Student: The target is FliW, a flagellar assembly factor from Bacillaceae. Its sequence is: MIIHTKFEETIEVDEKDIIHFEQGLPGFEDEKNFVLIPMEGTPFSTLQSVSTRELAFFTTNPFLFFKEYDFEIIKSVQEYLRIKDVSDVMIQVILTIHEPLEKSTANLQAPLVINYKENLAKQVVLLDTTYGTRHELNESNLMGQEG

The starting binder is a nanobody: EVQLVESGGGLVQAGGSLRLFCAASGFTVSNANLAWLRQAPGKRREWVADIIIFGLISYADSVKDRFTISRDNAKNTVSLQMNSLKPEDTAIYFCARRDNVDLGGRDYEPEVYDYWGQGTQVTVSS

Where on FliW does it sit?

Tutor: It covers a largely hydrophobic surface of strands and loops, bordered by charged residues. All structures and binding outcomes here are computed, and none is measured. Numbering runs sequentially along each chain, without an antibody scheme.

Student: What does L56->P in CDR2 do to the starting design?

Tutor: That design is expected to be a weaker binder, so the start remains the current lead. Leucine rests against target F7, M39 and F58, while the proline version has no reliable placement. Proline probably sacrifices that hydrophobic packing and may distort the backbone.

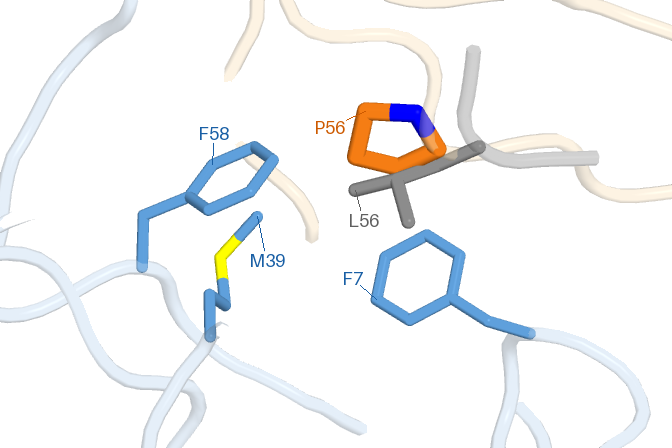
L56->P is shown with the old side chain gray, the new one orange, and target F7, M39 and F58 blue. Only one of the repeated predictions is pictured each time, with dashes for its possible hydrogen bonds; the text goes by what most predictions agree on, which may be fewer bonds.

Student: What about N100->E in CDR3?

Tutor: The calculation favors it, and it becomes the current lead. Glutamate keeps asparagine's contacts with target T96 and H98 and adds a salt bridge to target R134. That charge pairing is the likely benefit.

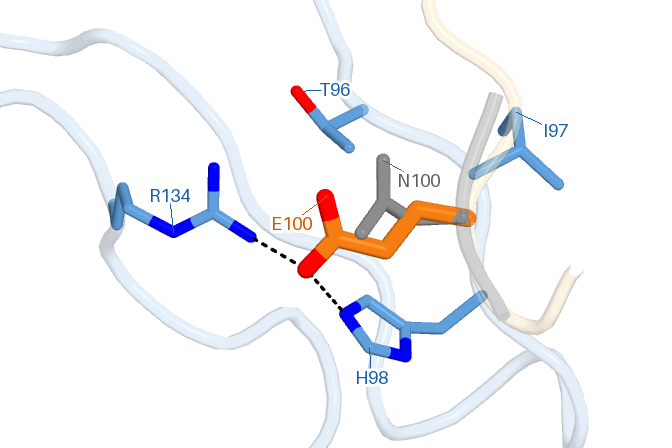
N100->E is shown with target T96, I97, H98 and R134.

Student: And E100->Y at the same position?

Tutor: By the model, this design is less likely to bind, so glutamate stays. Tyrosine still lies against target T96 and H98 but cannot form the salt bridge to R134, suggesting that charge matters more here than bulk.

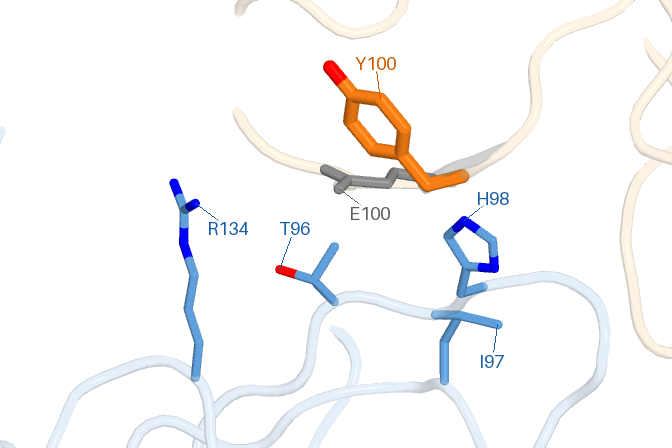
E100->Y is shown with target T96, I97, H98 and R134.

Student: How does Y59->H in CDR2 fare?

Tutor: It is expected to give a stronger binder and is carried forward. Both residues touch target E8 and hydrogen-bond to it through their backbone, but histidine adds a side-chain hydrogen bond. That may outweigh the loss of the salt bridge between binder K64 and the same glutamate.

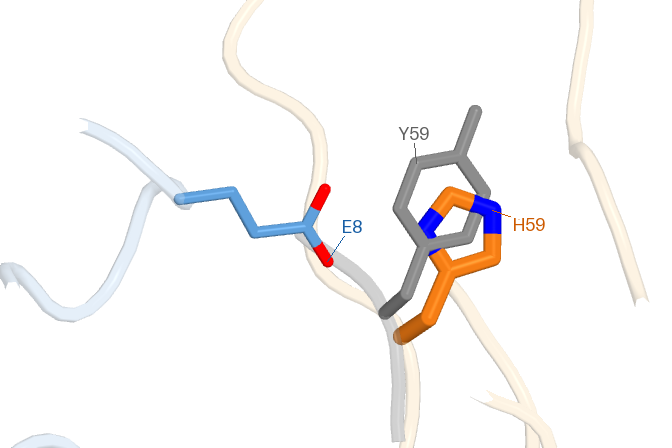
Y59->H is shown beside target E8.

Student: Suppose F54->L and H59->R are made together in CDR2.

Tutor: The pair is disfavored by the calculation, and the current lead stands. Binder F54 reaches target M39, T42, F44, F58 and L101, whereas leucine reaches only M39. Arginine trades histidine's side-chain hydrogen bond to target E8 for a salt bridge. Losing the ring's broad coverage is a plausible cause, but neither mutation is tested alone.

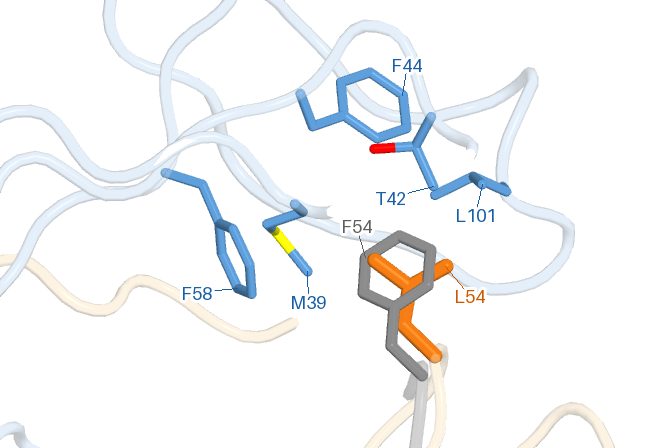
F54->L is shown with target M39, T42, F44, F58 and L101.

Student: What happens with T28->F in CDR1?

Tutor: The design is about as likely to bind, by the model, so threonine stays. Threonine only grazes target E99, and phenylalanine finds no lasting contact. A hydrophobic ring presumably offers little without a surface to cover.

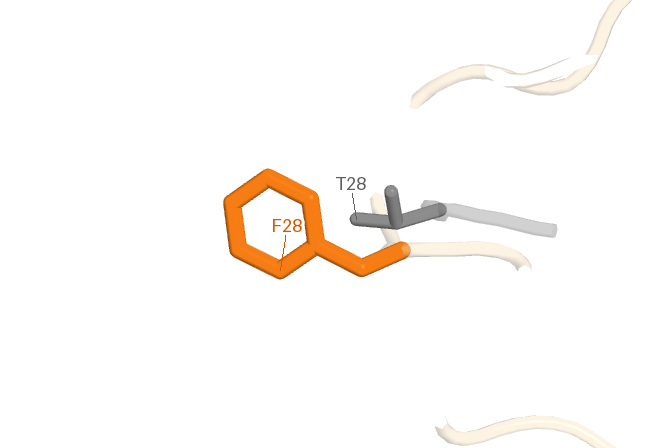
T28->F is shown with no target residue close enough to draw.

Student: And V101->P in CDR3?

Tutor: This is expected to be a far weaker binder and is set aside. Valine makes a backbone-to-backbone hydrogen bond with target I97; with proline, the model cannot place the binder with confidence. Proline lacks an amide hydrogen and restricts backbone shape, either of which could disrupt that pairing.

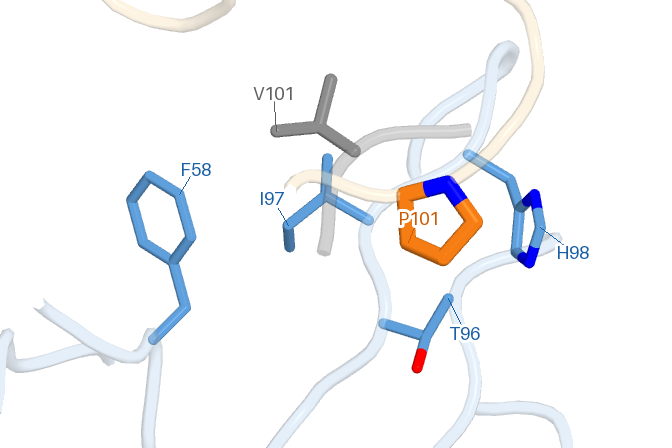
V101->P is shown with target F58, T96, I97 and H98.

Student: What about I57->N in CDR2 together with V101->A?

Tutor: The calculation strongly disfavors it, so neither is kept. Binder position 57 only brushes target K6, F7 and E8 either way, and alanine preserves the backbone bond to target I97. Elsewhere, binder F54 loses contact with target F58 and L101, and binder S58 loses its hydrogen bond to the backbone of target K6. Replacing branched hydrophobic residues may loosen the loops, though the two mutations' effects cannot be separated.

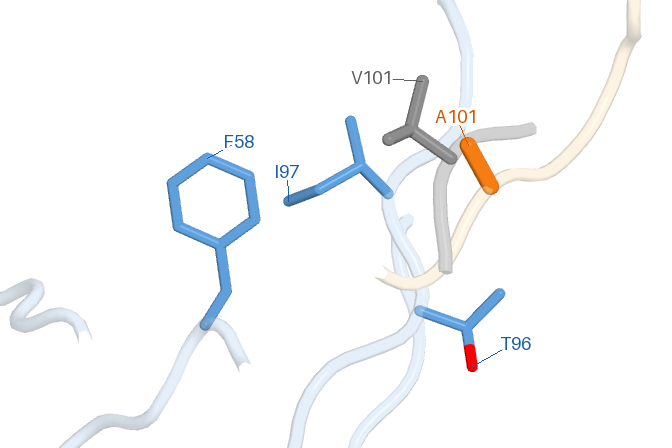
V101->A is shown with target F58, T96 and I97.

Student: How does A32->R in CDR1 compare?

Tutor: The model rates it less likely to bind, and alanine remains. Arginine presses against target E99, which alanine hardly reaches, but forms no salt bridge. Binder S58 also loses its hydrogen bond to target K6, so the long side chain may shift the binder without gaining a useful charge pair.

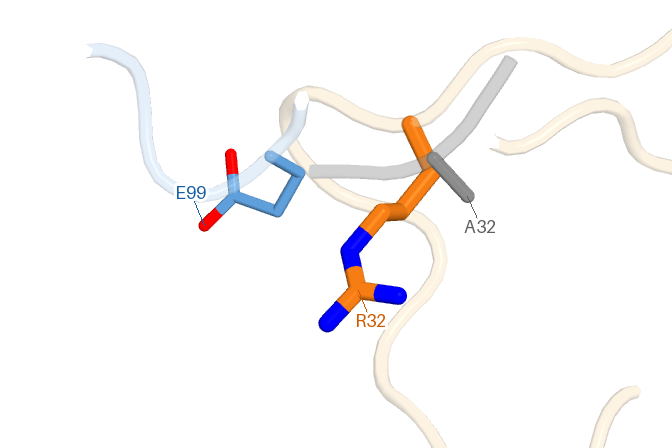
A32->R is shown beside target E99.

Student: What does G104->W in CDR3 do?

Tutor: It is neither favored nor disfavored by the calculation, so glycine stays. Glycine skims target F28, L55, A56 and F57. Tryptophan settles against target F28, F57 and I94 and makes a backbone hydrogen bond with A56. Binder D102 and L103 also gain hydrogen bonds to target T96 and K6, respectively. The contacts do not explain why these additions bring no predicted gain.

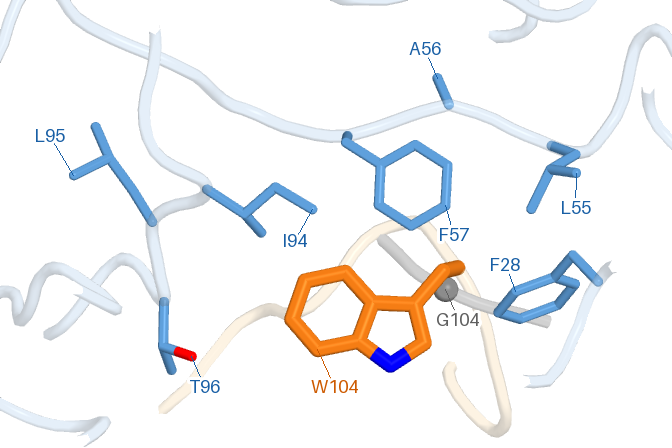
G104->W is shown with target residues including F28, A56, F57 and I94.

Student: And Y108->H, further along CDR3?

Tutor: This design is more likely to bind, by the model, and becomes the current lead. Tyrosine hydrogen-bonds to target K6 and leans on target E54, while histidine only just reaches K6. Binder F54 also loses contact with target F58, and binder S58 loses its bond to target K6. These losses leave the improvement unexplained.

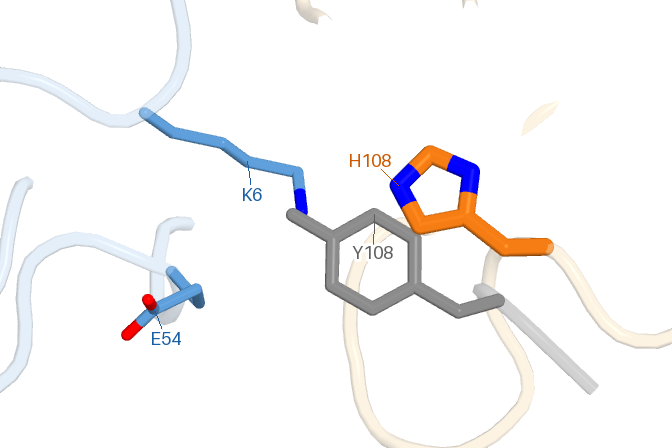
Y108->H is shown with target K6 and E54.

Student: What if I57->R in CDR2 is combined with L103->V in CDR3?

Tutor: A much weaker binder is expected, so both are dropped. Position 57 stays at the fringe of the interface. Binder L103 nestles among target K6, F7, A56, F57 and F58, and the shorter valine misses F7 and F58, although binder I52 gains contact with the latter. Leucine's reach probably matters, but the arginine could also contribute to the decline.

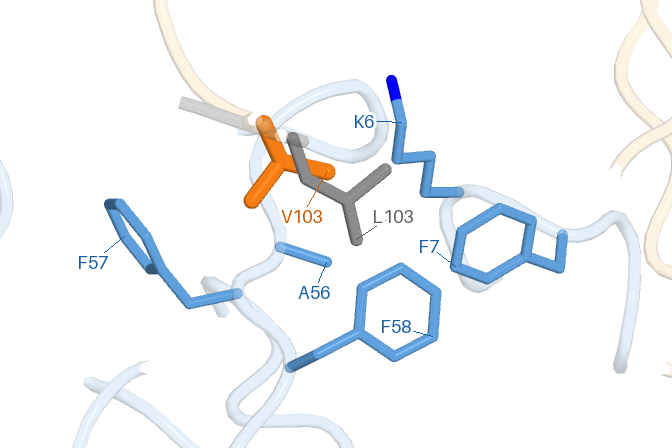
L103->V is shown with target K6, F7, A56, F57 and F58.

Student: Back at position 101, how does V101->F fare?

Tutor: It is heavily disfavored by the calculation, and valine is retained. The backbone bond to target I97 survives, and both the new ring and binder I52 gain contact with target F58, so the contacts alone do not account for the result. The ring may be too bulky for a position that suits valine's compact, branched shape.

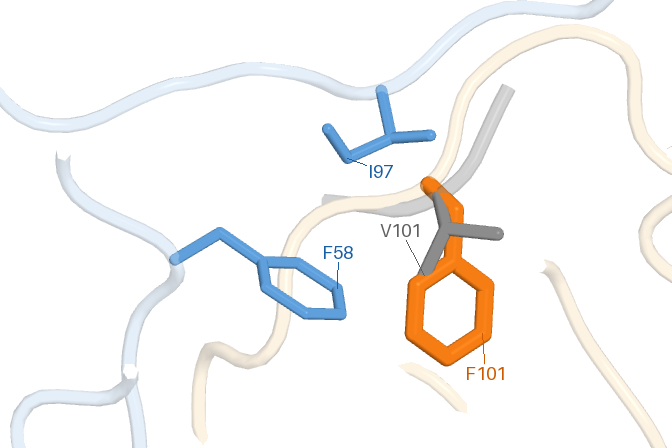
V101->F is shown with target F58 and I97.

Student: What about L56->Y in CDR2?

Tutor: By the model, it is less likely to bind, leaving the current lead unchanged. Leucine here touches target F7 and F58. Tyrosine adds target M39, and binder I52 and F54 both pick up target F58. Extra contact need not mean a better fit: the rigid ring or its polar hydroxyl may sit poorly on this hydrophobic patch.

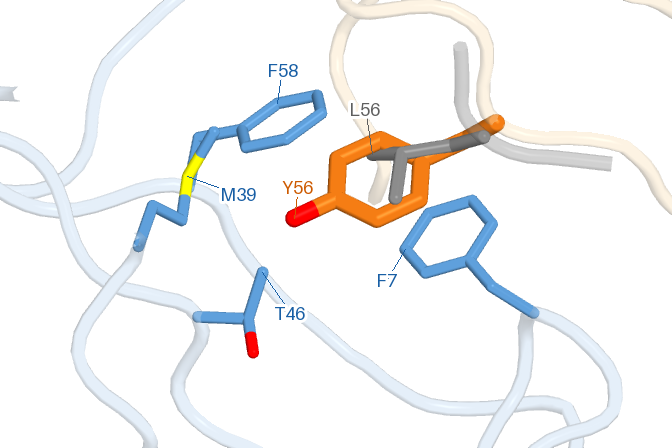
L56->Y is shown with target F7, M39, T46 and F58.

Student: How do G55->N in CDR2 and D102->E in CDR3 do together?

Tutor: The design is expected to be a stronger binder, and both mutations join the current lead. Binder position 55 has no persistent target contact before or after. At binder position 102, aspartate only grazes target T96, whereas the longer glutamate rests on it and forms a salt bridge with target R134. That reach is a likely explanation, though an effect of asparagine on its own loop cannot be excluded.

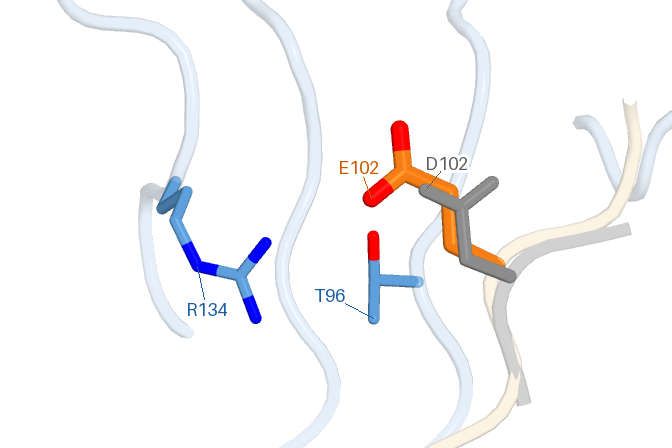
D102->E is shown with target T96 and R134.

Student: And H108->E in CDR3?

Tutor: The calculation disfavors it, so histidine stays. Histidine's light touch on target K6 disappears, and glutamate finds no stable partner, not even that lysine. Repulsion from nearby target E54 is conceivable, but the contacts do not establish a cause.

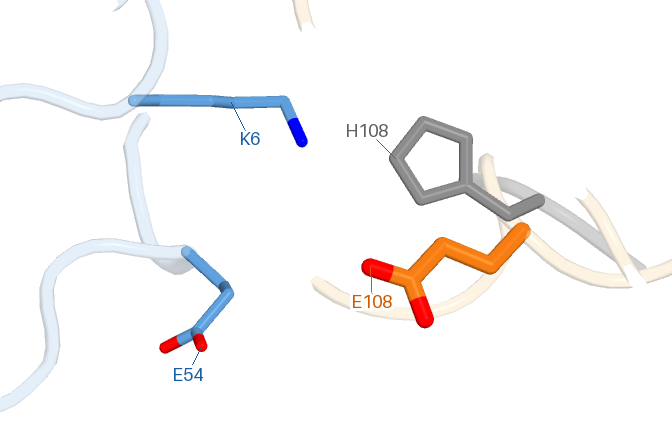
H108->E is shown with target K6 and E54.

Student: Which design ranks best overall?

Tutor: The one carrying G55->N, Y59->H, N100->E, D102->E and Y108->H. It is expected to be a far stronger binder than the start, and its interface is predicted with confidence. Its sequence is: EVQLVESGGGLVQAGGSLRLFCAASGFTVSNANLAWLRQAPGKRREWVADIIIFNLISHADSVKDRFTISRDNAKNTVSLQMNSLKPEDTAIYFCARRDEVELGGRDHEPEVYDYWGQGTQVTVSS

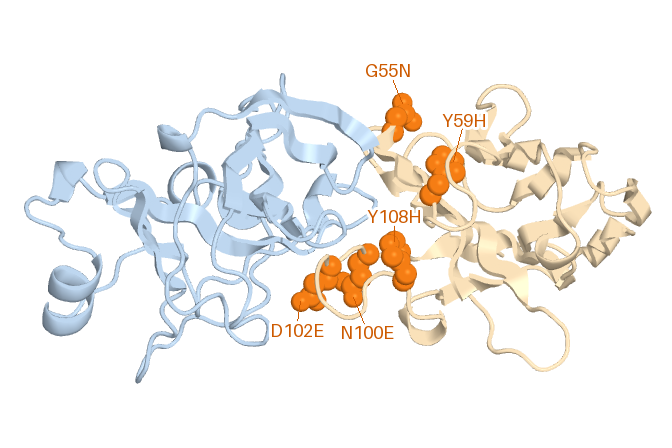
The final complex is shown with the target pale blue, the binder pale orange, and side chains that differ from the start as orange spheres.

Student: So what does FliW want from a binder?

Tutor: The predictions favor a hydrophobic center built from CDR2 and CDR3. Binder I52, L56 and L103 cover target F7 and F58, binder I53 meets target I97 and L101, and binder F54 spreads over target M39, F44 and L101. Binder V101 pairs its backbone with target I97, and every design that replaces it ranks far lower.

Around that center, they favor matched polar groups: glutamates at binder positions 100 and 102 for target R134, and histidine at 59 for target E8. Binder D61 and D107 add salt bridges to target R53 and K6, respectively. Histidine is also preferred at binder position 108, for unclear reasons.

On the binder, the predictions argue against proline or the aromatic replacements at 56 and 101, tyrosine at 100, arginine at 32 and glutamate at 108. Shrinking F54 or L103 also looks costly, though that evidence comes from paired mutations. Large rings at 28 and 104 bring no computed gain, so the model appears to reward close fit and well-placed charge more than added contact.